Q: What surface does this nanobody cover on jac1, the mitochondrial J-type co-chaperone of Schizosaccharomyces pombe?

Target: FHSSSCQSEAKNFYKQFEGDISDPPPKGPFDIDLGALKSSYLRKMKTLHPDVAQGKDAALAQRDSAELSKAYNTLKAPLTRAEYILQLQGINPVSEDISNSDPEFLMEIMDVHENISASRDSPEKLLQLSQENQGRKVQEINEIRKAMESSNWDSALLYVNRLRYWNTIDKILHDL

Starting binder: EVQLVESGGGLVQPGGSLTLSCAASGSIFSINALAWYRQAPGKKRELVAGITSGGSTVYMDSVKGRFTISRDNAKNSVYLQMNSLRAEDTAVYYCAAHPWLRYGSFDYWGQGTLVTVSS

A model of the two together, with the target as the first chain:
Amino acid sequence: FHSSSCQSEAKNFYKQFEGDISDPPPKGPFDIDLGALKSSYLRKMKTLHPDVAQGKDAALAQRDSAELSKAYNTLKAPLTRAEYILQLQGINPVSEDISNSDPEFLMEIMDVHENISASRDSPEKLLQLSQENQGRKVQEINEIRKAMESSNWDSALLYVNRLRYWNTIDKILHDL
Amino acid sequence: EVQLVESGGGLVQPGGSLTLSCAASGSIFSINALAWYRQAPGKKRELVAGITSGGSTVYMDSVKGRFTISRDNAKNSVYLQMNSLRAEDTAVYYCAAHPWLRYGSFDYWGQGTLVTVSS
């Protein structure tokens, strides 16, 4: 039994919510109605939870609920959603460090890290850095949307890698 | 408002050296990063070297080991020492500054200084 094609179809997270959310790019939009996604998740989870399983193997219901949870958690966040869409296109979303091939991006990353270090005793400056980083994340998400909806997978991969760096920065700022 | 004025360009032979200077008018306190870009005819503008407020530097691969960026905050100046110049280094060189808490938008730029490397 050859696993790659069957595994892709068996693990297609969008199919877990078929009828409730749109198809992924390039057929559908990058954005997901998060309310619709959450409502679909909660409704489906109600019938799959091991505590309420009837007439079926409780172990099968537990496996299916874990898969649904993984699909939900992957699709609800823009970075993991974008990484998953790249995987659907056969593209490894964890590529080489783009900071070595893009000195402008490397410079921006270093400058942000230096500013965080210089500001760690100033809650006001840390808030400003966090707000600026949210703007960076929004900008990268906009570029990902544009690239994926136009099937520009090279650009999508580039911007996914950039968003991953800003998500890491976001975690650093929140953990201070 | 920050204004940037480049100087030090000119004609030089292959293997020669030049020092470019960029003087900033206005307060440099709002500027975290300074950079040199260049643009050859018919080509896209490209980053040559950058320096952060903390002194960390980056260089494009083709200039590593030949060019050195430095800054003197007391003089509101950034410099590019260019050694072992090659014909492909011929371009208009621009000084650029990035504002503190930069957010992906337009930076301050000088008007450029021409460097010609020719025998």

A: A helical, largely acidic surface with a hydrophobic patch at target P103, L106, M107 and M110. Binder V58 lies on that patch, Y37 hydrogen-bonds to target E104, CDR2 to target E114, and CDR3 reaches target E132. Numbering is sequential along each chain, not an antibody scheme. All structures and outcomes here are computed, with nothing measured at the bench.

Q: What do H98R, W100F, S105Y and Y108V do in CDR3?

A: The modelled interaction is about as strong as at the start. The smaller F100 gives up tryptophan's packing on target N115 and L129, while binder L101 picks up target E108 and R136, perhaps compensating.

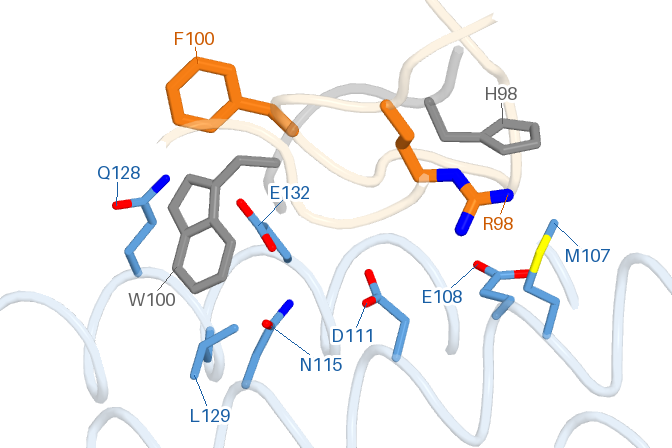
W100F and H98R near target D111, N115 and L129, with old side chains gray, new ones orange and target residues blue. These views use one predicted model apiece and draw its polar contacts as dashes; some don't hold up in repeat predictions, and the text doesn't count them.

Q: And I31S, A33Y, A97T and R102K?

A: They slightly weaken the modelled interaction. In CDR1, Y33 rests against target M107 and D111, which alanine only grazes. However, the pose shifts, and binder Y103 loses its backbone hydrogen bond to target E132.

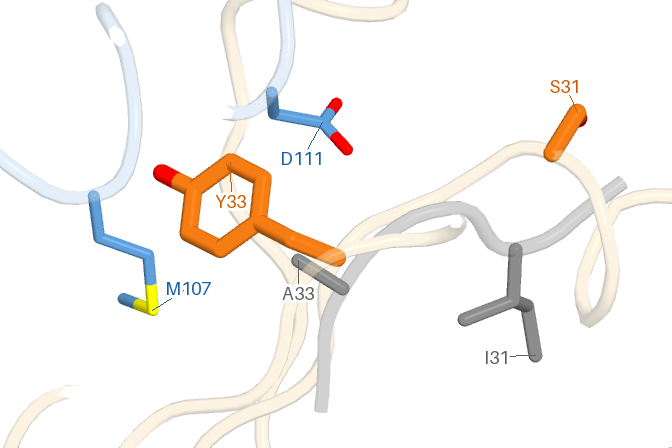
A33Y and I31S beside target M107 and D111.

Q: What about H98R, L101G and S105Y?

A: Predicted strength hardly moves. R98 forms a salt bridge with target D111, but glycine lacks the side chain that leucine lays on target Q128, and CDR2 loses some hydrophobic contact.

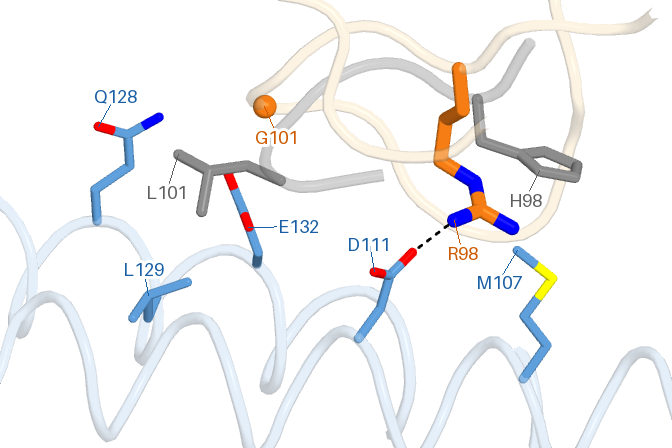
L101G and H98R with target D111, Q128 and E132.

Q: How does the variant with A33W, R102K and G104T fare?

A: Its modelled interaction is level with the start. W33 covers target E104, M107 and D111. K102 pairs with target E108 but also approaches the positive target R136 and R162, which may offset the attraction.

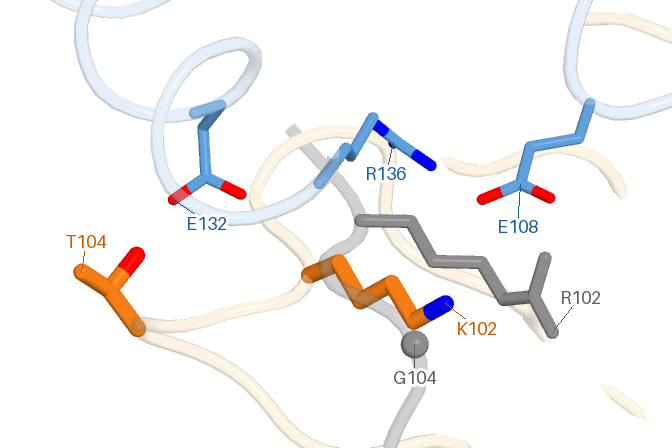
R102K and G104T with target E108, E132 and R136.

Q: And S105Y with F106M?

A: There is no real change in predicted strength, so the start remains the running best. Binder M106 and A35 settle against target M107 as V58 leaves it, apparently trading contacts.

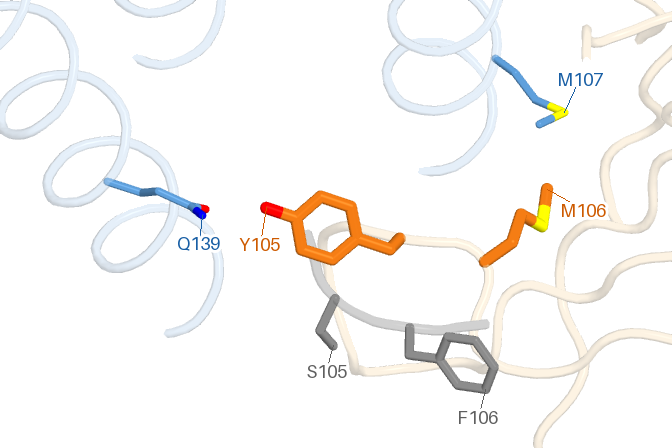
F106M and S105Y near target M107 and Q139, with the old binder overlaid on the new pose.

Q: What comes of I31R, A33W, A97T and P99V?

A: The modelled interaction gets far stronger, making this the running best. Where isoleucine has no steady contact, R31 forms a salt bridge with target E132 and a backbone hydrogen bond to target N115. W33 lies against target M107 and D111 and hydrogen-bonds to target E108, fitting work for a broad ring with an NH donor.

T97 and V99 make no lasting contact, though replacing proline may reshape CDR3: the pose shifts, and binder W100 also bonds to target E108. No single edit can take the credit.

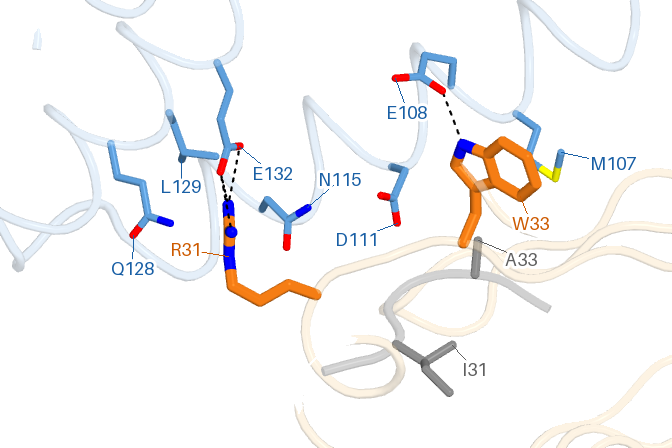
A33W and I31R among target M107, E108, D111, N115 and E132.

Q: From there, what do R31E, R102K and S105Y do?

A: They make the modelled interaction weaker. E31 keeps the backbone bond to target N115 but loses the salt bridge to target E132. K102 only brushes target Q131, where arginine packs, and binder A35, Y37 and V58 each lose some packing.

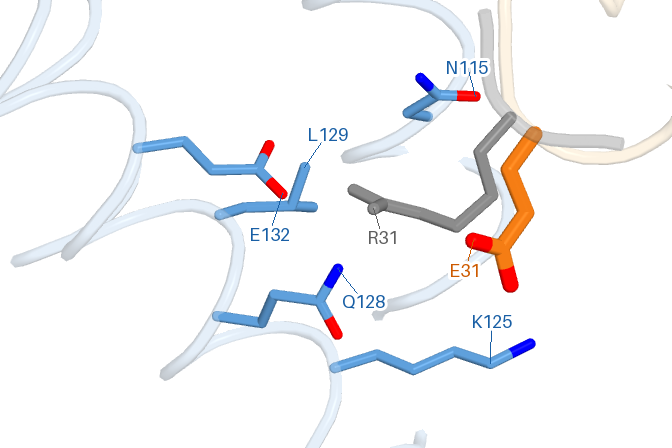
R31E with target N115, K125 and E132.

Q: And just R102K and S105Y?

A: The modelled interaction is far weaker than the running best's. Y105 gains target Q139, but K102 leaves target Q131, binder V58 loses target L106 and M107, and binder A35 also loses that methionine. Since R31 is retained here, R31E probably does not explain the previous drop.

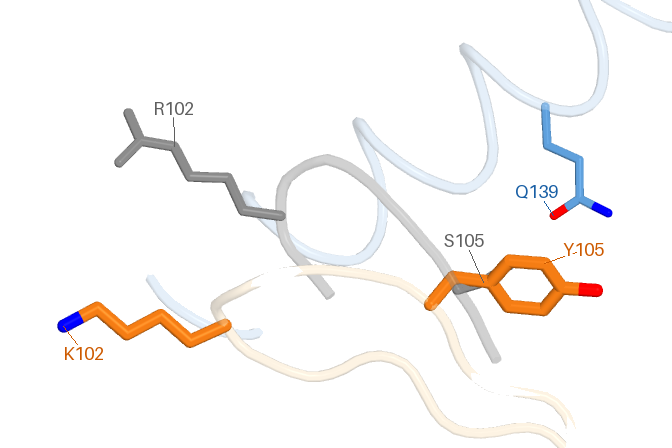
R102K and S105Y near target Q139, with the old binder overlaid on the new pose.

Q: What happens with W33Y and H98R?

A: A slightly stronger modelled interaction makes this the running best. Y33 keeps the ring packing, exchanging the hydrogen bond to target E108 for a backbone one to target D111. Position 98 has no steady contact before or after, so the contacts leave the gain unexplained.

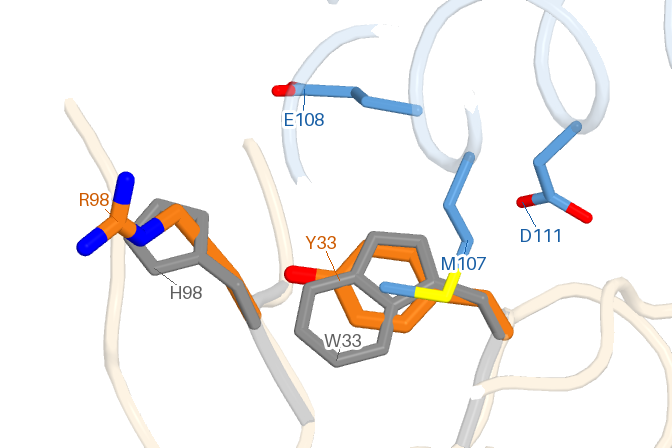
W33Y and H98R beside target M107, E108 and D111.

Q: What does S105Y do alone?

A: It leaves predicted strength essentially unchanged. Tyrosine reaches target Q139, which serine does not steadily touch, while binder Y37 loses packing on target E104.

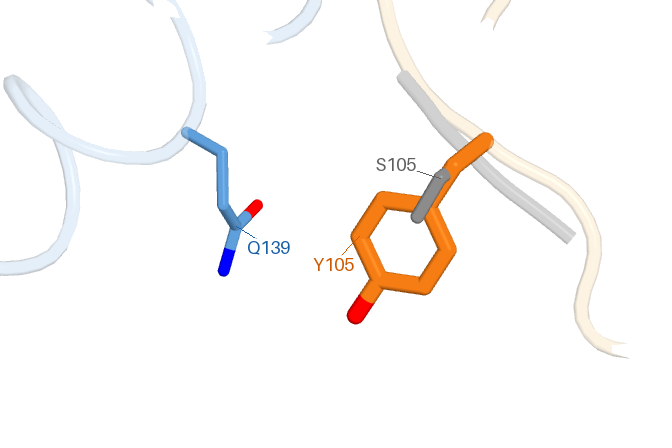
S105Y beside target Q139.

Q: And I28T, S30D and R102K?

A: Again the modelled interaction holds steady. CDR1 positions 28 and 30 stay off the target. Position 102 moves its packing from target Q131 to Q134 and keeps its backbone bond with target G135.

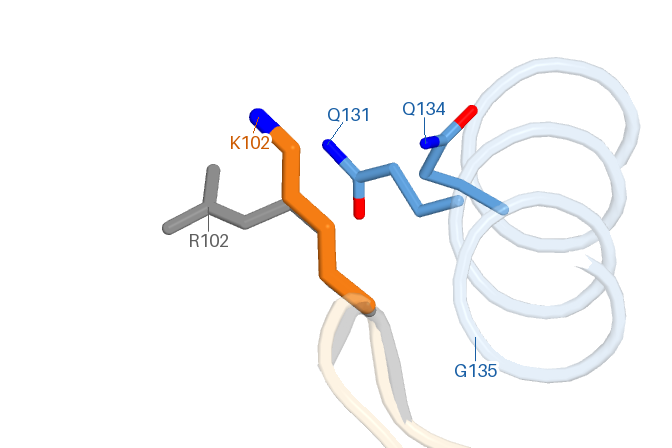
R102K with target Q131, Q134 and G135.

Q: How about S27F, R31E, N32R and Y33W, all in CDR1?

A: Predicted strength stays about the same. E31 pairs with target K125 and R32 with target E132, W33 regains its bond to target E108, and F27 finds no partner. The new salt bridges may merely repay the cost of removing water from the charges.

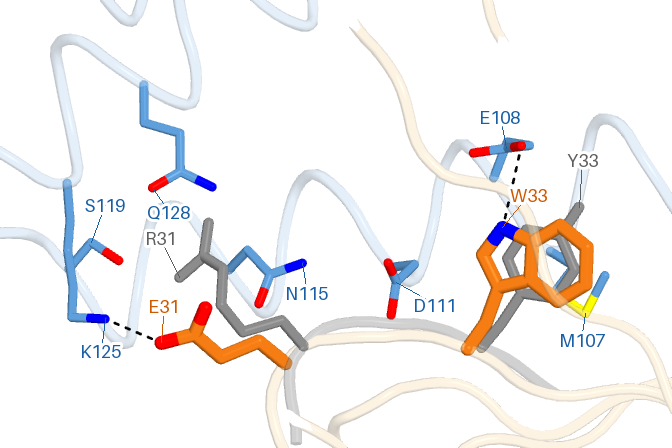
R31E and Y33W among target M107, E108, N115 and K125.

Q: What about Y33W with R102K and G104T?

A: The modelled interaction strengthens slightly, and these edits carry forward. Target E108 gains a hydrogen bond from W33 and a salt bridge from binder R98, while losing its bond to binder W100. K102 switches its backbone bond from target G135 to E132, and binder Y103 settles on target Q131 and Q134. T104 has no stable contact, and the edits' contributions cannot be separated.

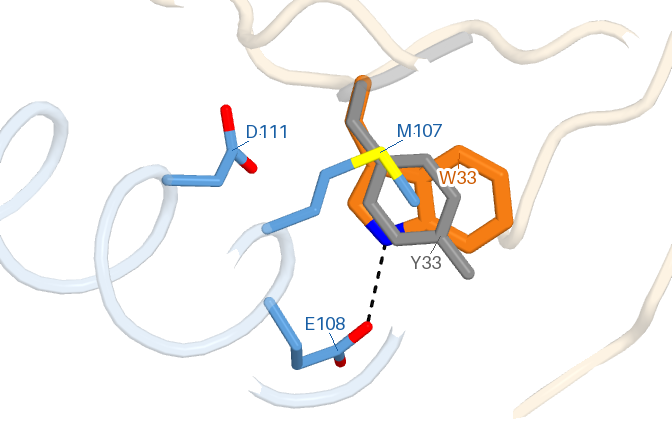
Y33W beside target M107, E108 and D111.

Q: And R31V alone?

A: The modelled interaction is much the same, so the running best keeps R31. Valine loses the salt bridge to target E132 but retains the backbone bond to target N115, suggesting that the charge is dispensable here.

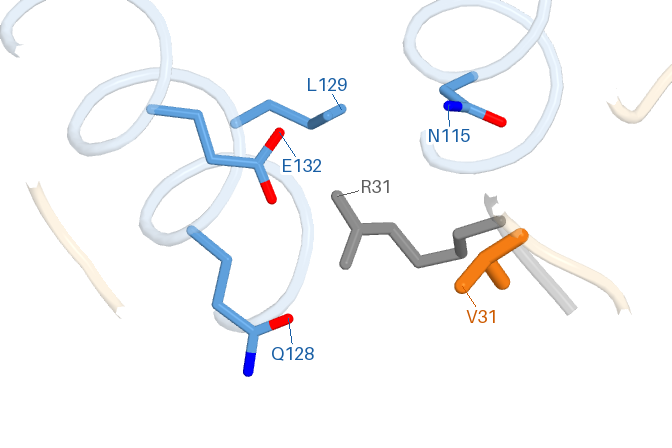
R31V with target N115, L129 and E132.

Q: Which design is best overall?

A: The one carrying I31R, A33W, A97T, H98R, P99V, R102K and G104T. Its interface is confidently predicted, and its modelled interaction is far stronger than the start's.

Final binder: EVQLVESGGGLVQPGGSLTLSCAASGSIFSRNWLAWYRQAPGKKRELVAGITSGGSTVYMDSVKGRFTISRDNAKNSVYLQMNSLRAEDTAVYYCATRVWLKYTSFDYWGQGTLVTVSS

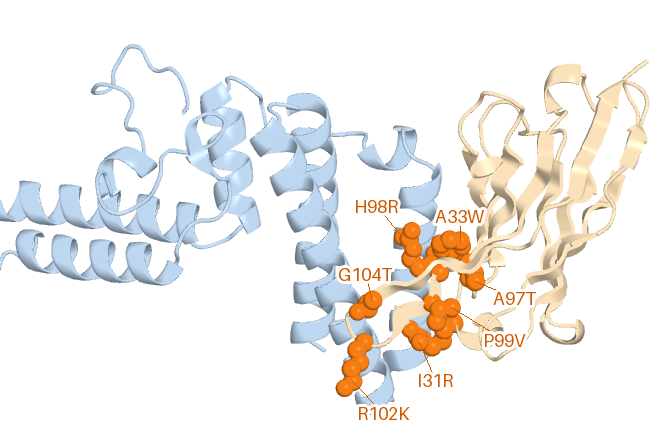
The final complex, with the target pale blue, the binder pale orange and side chains that differ from the start as orange spheres.

Q: So what does this target want from a binder?

A: The predictions favor hydrophobic cover from binder A35, L47 and V58 around target P103 and M107, with an aromatic ring at binder position 33. Tryptophan and tyrosine both fit, though neither guarantees a gain. Around that patch, they favor donors and positive charge for the target's acids: binder Y37 for E104, W33 and R98 for E108, S53 for D111, and T52, S56 and the G54 backbone for E114.

Binder position 31 bonds to target N115 through its backbone and tolerates varied side chains, while binder W100 and Y103 lay rings along the target helix from Q131 to R136. The predictions argue against adding salt bridges for their own sake, and against pairing R102K with S105Y, at least in the background tried, although each is tolerated in other variants.